Q: What are the target and the starting design, and how do they sit together?

A: The target is a DUF952 domain-containing protein from Psychrilyobacter: MIFHIVDKDYWLSQVSSGEYLTSCLDSEGFIHCSDLHKVTHVANQIYKGVKNLILLCIDEDKVHAEVKWEDLYNLNYDYPHIYGVLNIEAVISIHEFEPNEKGCFSIPNDLI

The starting design is an 84-residue helical minibinder: MSERRERAIRLFAEANGEDEDAVREMLAYAFDAEIVRALEDAVDDVEEGAAKLRRLAENMPPDRRPLRDFLRRLARRLRRLRRQ

Computed backbone of the complex, before any changes:
Amino acid sequence: MIFHIVDKDYWLSQVSSGEYLTSCLDSEGFIHCSDLHKVTHVANQIYKGVKNLILLCIDEDKVHAEVKWEDLYNLNYDYPHIYGVLNIEAVISIHEFEPNEKGCFSIPNDLI
Amino acid sequence: MSERRERAIRLFAEANGEDEDAVREMLAYAFDAEIVRALEDAVDDVEEGAAKLRRLAENMPPDRRPLRDFLRRLARRLRRLRRQ
């Protein structure tokens, strides 16, 4: 399972086409994702207090594009990257991802 | 990874009050090549790098809009760090 944070309105604008893509795909050639262990940490670093986000839960075995787990920044930790457009069928669940009153995120309750 | 990028990571960590691994995680998940290059440029000229970050924030494509305020704050923090 790999995870992607996105603005809800942007996601809705893409879903009708059957494919999801990001500006990073044009500039870097891949869509940024993370595992579950890192996703809230990332959100709390860069998206603190940001509202109207959703968390996509992606089955990497259903992704048509190549998924690479790689460490581009000497972290000793691999992050998943999708090298192409994301076919919508690979998104197996979508979760509201709202910050608390202090602007901090936690793993959605329906992810158990 | 280049020496310039490693120095950019240290500069960012100092400006943002975080350790270098936290910065590397931000690069790994959230920052595209243009943001990383602006940080690298800040190593040699903080005002130029900060100005680039601000321009990127003001011209964020729709999918990157949630990052806008973070980049604005980072640009301001870089300038504050440069002050003696």

Every structure and binding effect here is predicted by computer, and none is measured. The binder's second helix lies across target K38, H41, V42, Q45 and I46, with binder Y29 reaching target I5. Binder M1, R5 and L27 touch target Y73, while D63, in the binder's fifth helix, hydrogen bonds to target S23. All substitutions are in the binder, and each variant is compared with the best design so far, the parent sequence.

Q: Is the variant with E to L at position 25 and Y to I at position 29 predicted to strengthen or weaken binding?

A: Predicted to strengthen it, and it becomes the parent sequence. Binder E25 has a salt bridge to target K38 and a hydrogen bond to H41; leucine instead nestles among K38, H41, V42 and Y79. Isoleucine gives up the tyrosine's hydrogen bonds and meets target S34, K38, V39, V42 and Y79. This patch seems to suit aliphatic side chains, though neither substitution is tested alone.

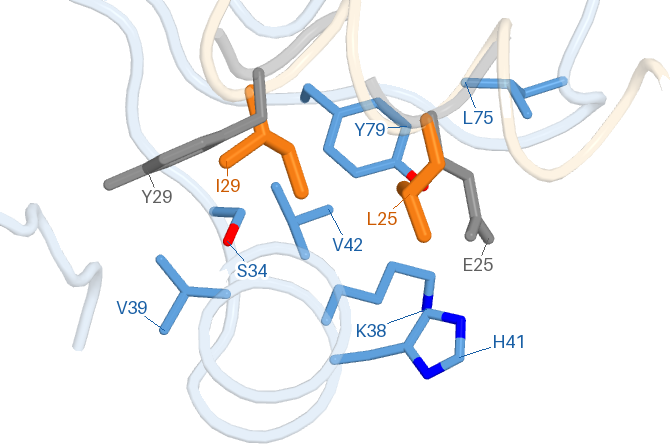
Y to I at position 29 and E to L at position 25 near target K38, V42 and Y79, with old side chains gray, new ones orange and target residues blue. In every panel, a dashed line is a polar contact in that particular model; only those that persist from model to model count as bonds in the text.

Q: Do L to F at position 27 and A to Q at position 30 favour binding or disfavour it?

A: They are predicted to disfavour it. Phenylalanine touches target Y73, as leucine does. Glutamine settles against target V42, I46 and Y47, which alanine only grazes, and hydrogen bonds to Y47. These added contacts leave the decline unexplained.

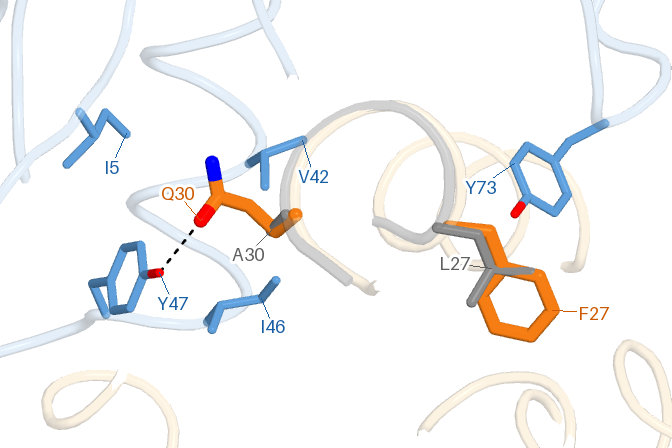
A to Q at position 30 and L to F at position 27, with target I46, Y47 and Y73.

Q: Can you tell me whether L to E at position 25 with L to M at position 27 improves or worsens binding?

A: It worsens predicted binding. Glutamate regains its bonds to target K38 and H41 but loses V42 and Y79, while methionine stays on Y73. An exposed salt bridge may be poor compensation for nonpolar packing.

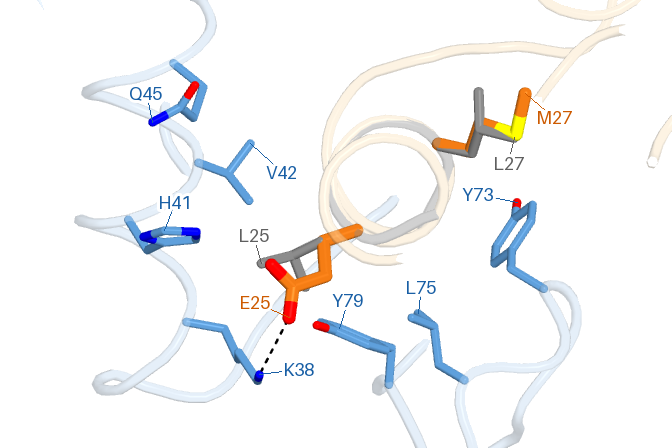
L to E at position 25 and L to M at position 27, with target K38, H41 and Y73.

Q: Do L to F at position 27, A to Q at position 30 and R to E at position 64 tend to improve or spoil binding?

A: They spoil it badly in the prediction, leaving no reliable placement. The first two together give a smaller decline, which implicates the charge reversal here. The parent's R64 only brushes target S23, so its contacts do not say why.

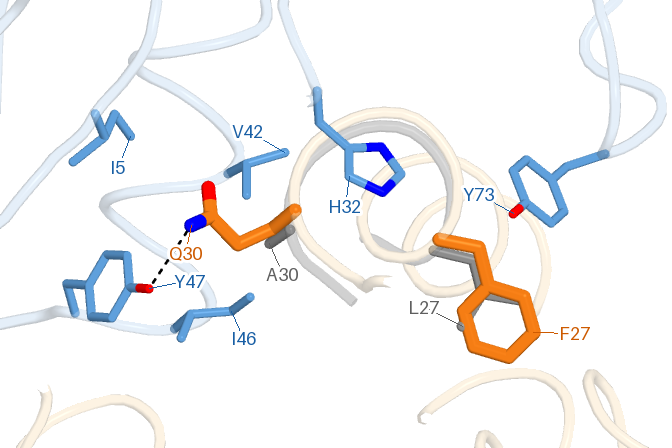
A to Q at position 30 and L to F at position 27, with target V42, Y47 and Y73.

Q: Is the variant with I to L at position 29 and D to E at position 63 a stronger or weaker binder than the parent sequence?

A: Much weaker, as modelled. Leucine keeps most of isoleucine's partners but loses target V39. The longer glutamate touches target D7 and Y10 and loses aspartate's hydrogen bonds to S23, suggesting that length matters as well as charge.

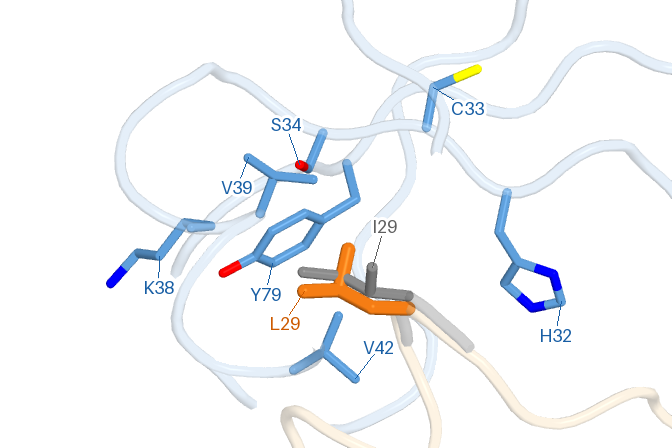
I to L at position 29, with target S34, V39, V42 and Y79.

Q: Do E to L at position 6, A to D at position 22 and A to Q at position 30 represent an improvement?

A: Yes, a predicted improvement, and all are carried forward. Position 6 loses its hydrogen bond to target N74. Position 22 trades a backbone bond to target Q45 for a hydrogen bond to H41, still touching Q45. Glutamine again fills the space by target V42 and I46 and bonds to Y47. Having also appeared in weaker variants, it cannot take the credit alone.

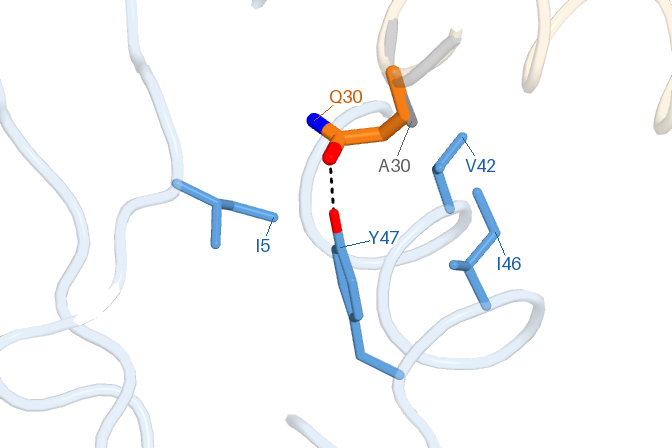
A to Q at position 30, with target V42, I46 and Y47.

Q: Are R to M at position 24 and L to F at position 67 predicted to strengthen or weaken binding?

A: Predicted to weaken it greatly. Methionine keeps target L75 but loses Y73 and arginine's hydrogen bond to the N74 backbone. Phenylalanine adds target I46 alongside Y47. Binder M1 and L27 also leave Y73, and binder D32 approaches the like-charged target E28, so the fit seems broadly disturbed.

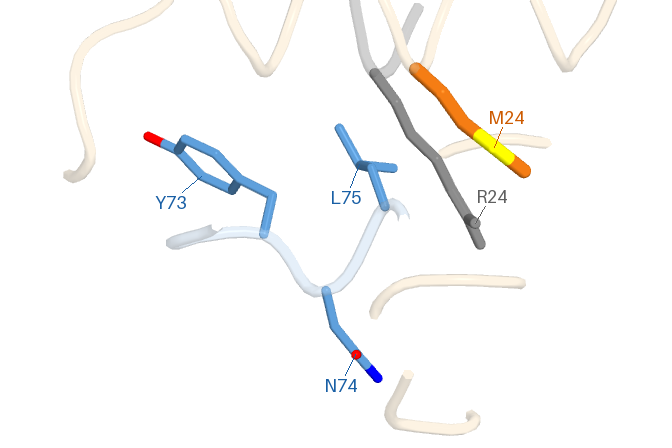
R to M at position 24, with target Y73, N74 and L75.

Q: Do E to R at position 34, V to A at position 43 and R to E at position 64 favour binding or disfavour it?

A: The prediction is that they disfavour it. Position 34 stays on target S27, and position 43 has no lasting target contact. Position 64 trades contact with target C24 for a hydrogen bond to S23. Nearby acidic target residues might make the negative charge unwelcome.

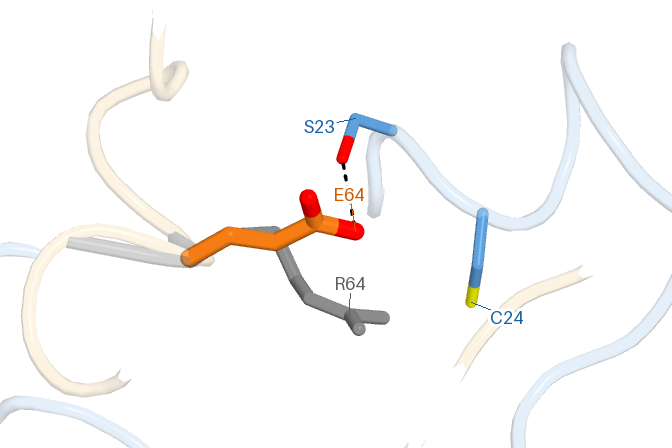
R to E at position 64, with target S23 and C24.

Q: Can you tell me whether D to Q at position 22 with D to T at position 63 improves or worsens binding?

A: It sharply worsens predicted binding, and the arrangement becomes uncertain. The parent's aspartates hydrogen bond to target H41 and S23 respectively, and neutral side chains of different shape may not reproduce those bonds.

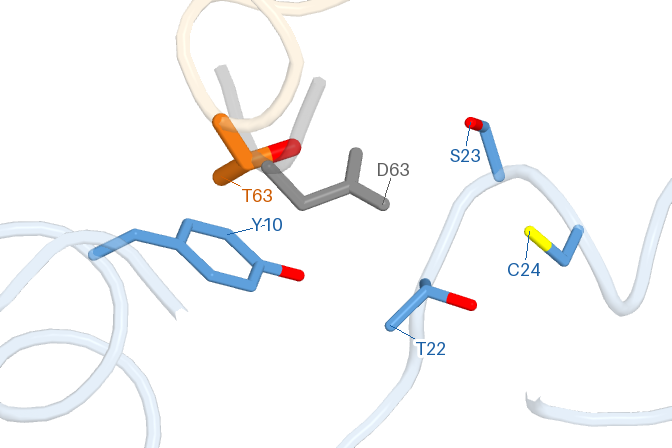
D to T at position 63, with target Y10, T22 and S23.

Q: Do M to F at position 1 and L to R at position 27 tend to improve or spoil binding?

A: They are expected to spoil it severely, with no dependable complex emerging. Both original residues lie against target Y73, where a rigid ring or a new charge may fit poorly.

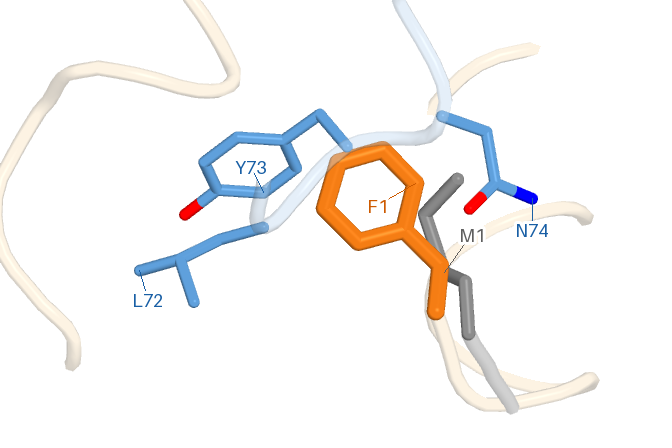
M to F at position 1 near target Y73 and N74, with the variant laid onto the parent's pose.

Q: Is the variant with L to F at position 27, E to R at position 34 and R to G at position 82 stronger or weaker?

A: Its predicted binding is far weaker. Position 27 loses target Y73, and position 34 loses S27. Position 82 has no stable target contact either way, but glycine could loosen the end of the fifth helix.

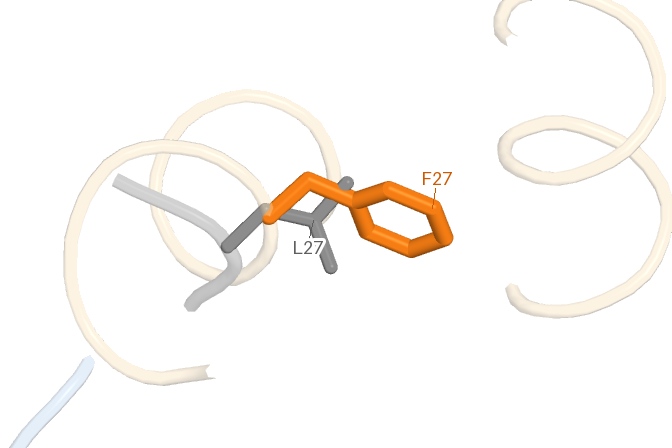
L to F at position 27, with the parent laid onto the new pose and no target residue close enough to draw.

Q: Do E to R at position 14, L to F at position 27 and E to R at position 34 represent an improvement?

A: No; predicted binding is about the same, and the parent sequence stays. Position 14 remains off the interface, phenylalanine keeps target Y73, and binder R34 keeps S27 while adding a hydrogen bond to S23. Losses elsewhere, including binder D32's bond to target S27, may offset that. The previous variant's large decline thus seems tied to G82 or to lacking R14.

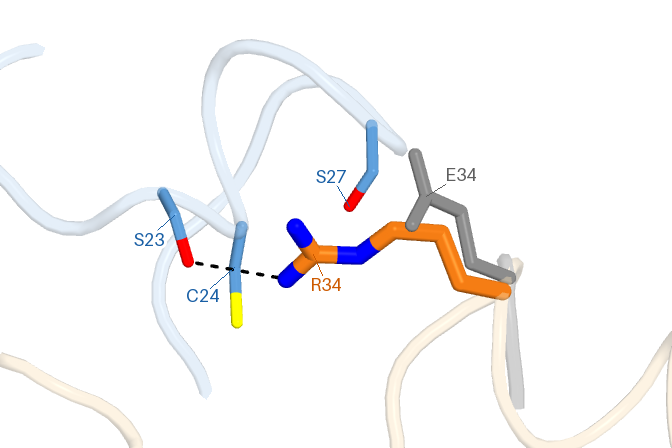
E to R at position 34, with target S23, C24 and S27.

Q: Are A to V at position 33 and F to L at position 70 predicted to strengthen or weaken binding?

A: Predicted to weaken it heavily, with no trustworthy placement. Binder A33 sits against target E28 and bonds to it through the backbone, which branched valine might hinder. Leucine may also cover target I46 less well than binder F70 does.

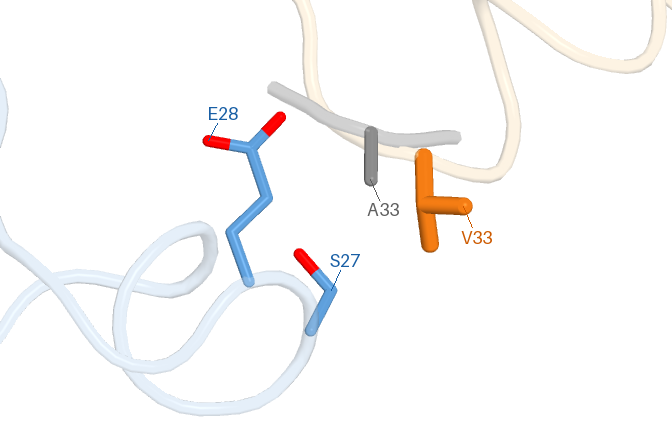
A to V at position 33, with target S27 and E28.

Q: Do R to F at position 5, L to W at position 25 and P to T at position 61 favour binding or disfavour it?

A: They strongly disfavour it in the model, and the pose is unresolved. The original residues touch target Y73, the V42 patch and S23 respectively. Tryptophan may be too bulky, or losing proline may relax the loop before the fifth helix.

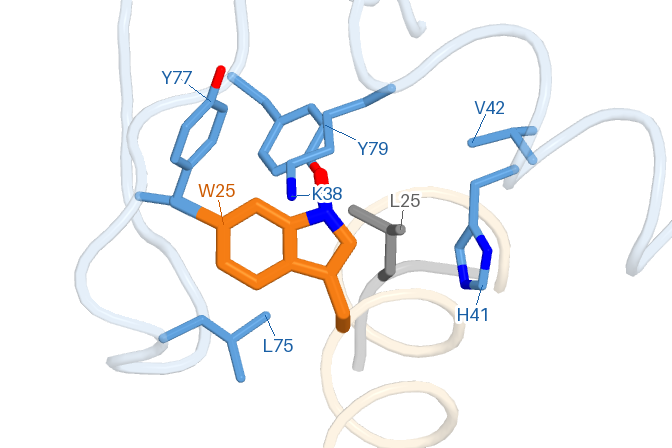
L to W at position 25, with target K38, V42 and Y79.

Q: Can you tell me whether I to A at position 29, F to L at position 31 and E to R at position 34 improve or worsen binding?

A: They worsen predicted binding considerably. Alanine loses target S34 and K38, though its backbone bonds to H32. Position 31 loses its own backbone bond to H32 and its contact with I46, and arginine only skims target S27. The smaller residues probably underfill the centre of the interface.

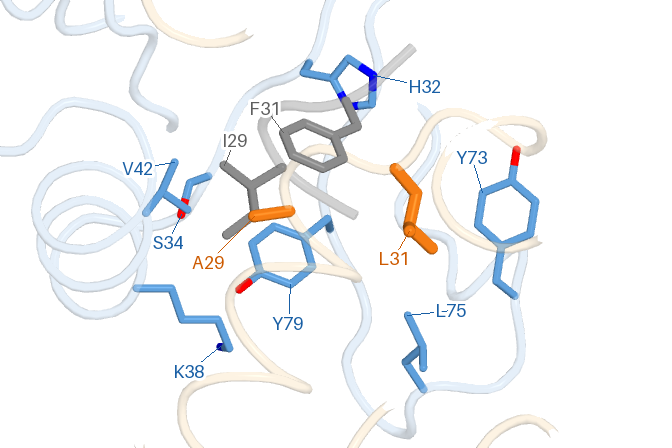
I to A at position 29 and F to L at position 31, with target H32, V42 and Y79.

Q: Do R to L at position 5, D to F at position 63 and L to V at position 67 tend to improve or spoil binding?

A: They are computed to spoil it badly, leaving the placement in doubt. Phenylalanine cannot make aspartate's side-chain bonds to target S23, and the shorter residues at 5 and 67 may fall short of target Y73 and Y47.

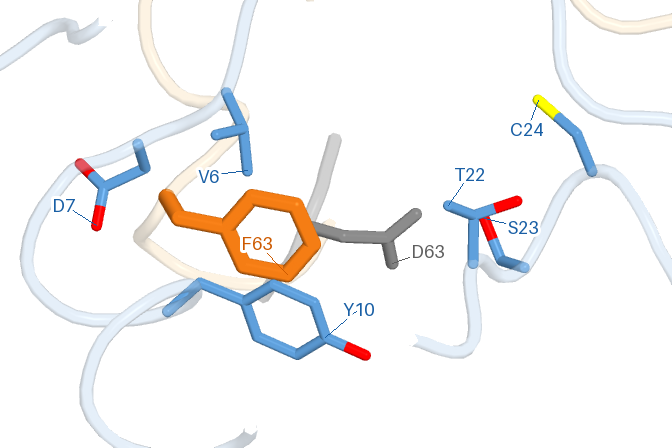
D to F at position 63 near target Y10 and S23, with the variant laid onto the parent's pose.

Q: Is the variant with L to E at position 25, Q to A at position 30 and A to E at position 51 stronger or weaker?

A: Weaker, by prediction. Glutamate at 25 forms a salt bridge with target K38 and bonds to Y79, but loses H41. Alanine gives up glutamine's snug fit and its bond to target Y47, while position 51 stays off the interface. Again, restoring the salt bridge is not enough.

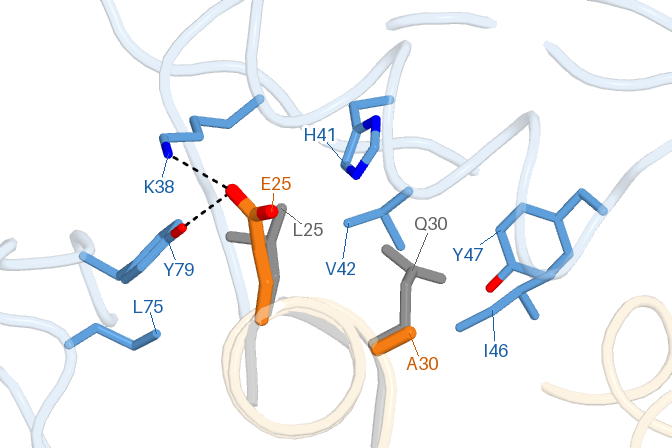
L to E at position 25 and Q to A at position 30, with target K38, Y47 and Y79.

Q: Do L to Q at position 25, M to L at position 26 and D to E at position 63 represent an improvement?

A: No, a large predicted regression, with no credible pose. The variant puts a polar group by target V42, alters the side chain lying on Q45 and I46, and lengthens the one bonded to S23. Any of these could contribute.

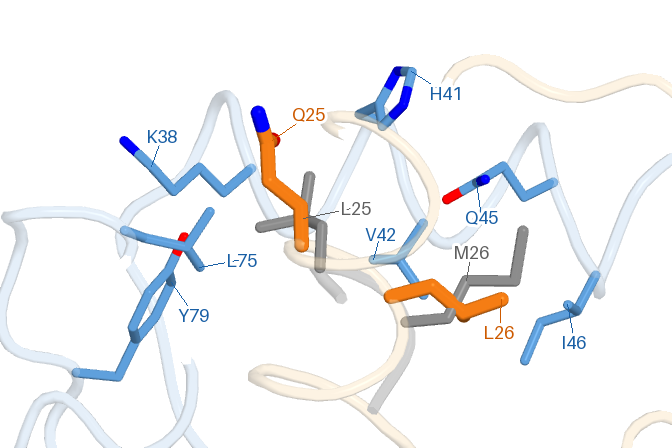
L to Q at position 25 and M to L at position 26, with target V42, Q45 and I46.

Q: Are N to T at position 16, E to V at position 18 and E to R at position 34 predicted to strengthen or weaken binding?

A: Predicted to strengthen it, and all are kept. Position 16 has no persistent target contact, and valine loses glutamate's hydrogen bond to target Q45. Binder R34 stays on target S27 and bonds to S23, while binder P66 gains target D7. The earlier neutral variant shows much the same gains, so contacts alone do not explain the improvement.

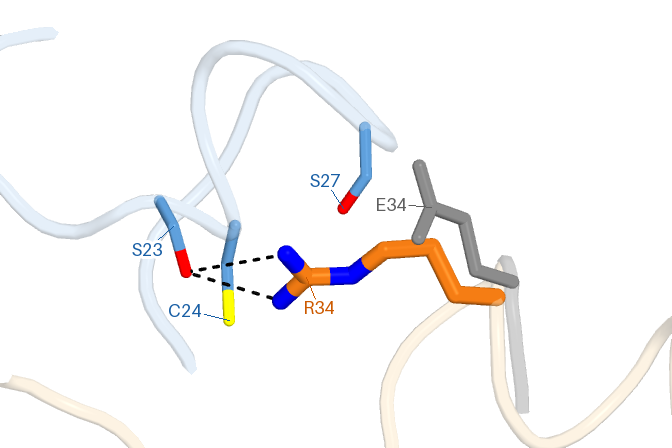
E to R at position 34, with target S23, C24 and S27.

Q: Which design is best overall?

A: That last variant, predicted to bind far better than the start, with a confidently modelled interface. It carries L6, T16, V18, D22, L25, I29, Q30 and R34: MSERRLRAIRLFAEATGVDEDDVRLMLAIQFDARIVRALEDAVDDVEEGAAKLRRLAENMPPDRRPLRDFLRRLARRLRRLRRQ

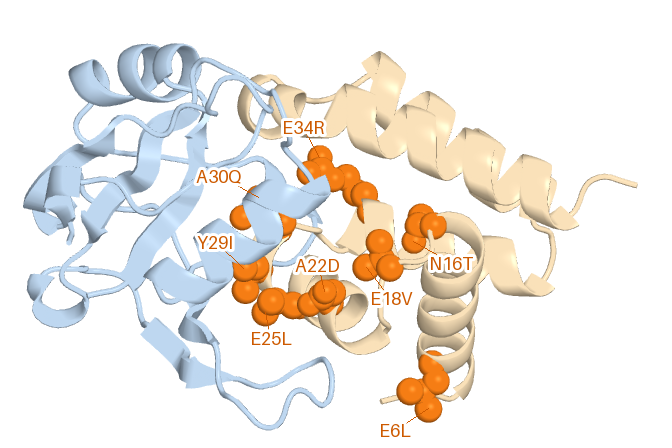
The final complex, with the target pale blue, the binder pale orange and side chains that differ from the start as orange spheres.

Q: What does this target want from a binder?

A: The predictions favour medium-sized aliphatic side chains at binder positions 25 and 29, against target K38, V42 and Y79. Around them they favour hydrogen-bonding partners: binder D22 for target H41 and Q45, R24 for the Y73 and N74 backbone, Q30 for Y47, and D63 for S23. R34 can also reach target S23, though its results are mixed. The best design keeps binder M1, R5 and L27 on target Y73, M26, F31 and F70 on I46, L67 on Y47, and small A33 beside E28.

They argue against polar or very bulky residues at 25, shrinking 29 and 31, and glutamate at 64. Every variant that replaces D63 is predicted to bind far worse. Since substitutions come in groups, these preferences remain inferences.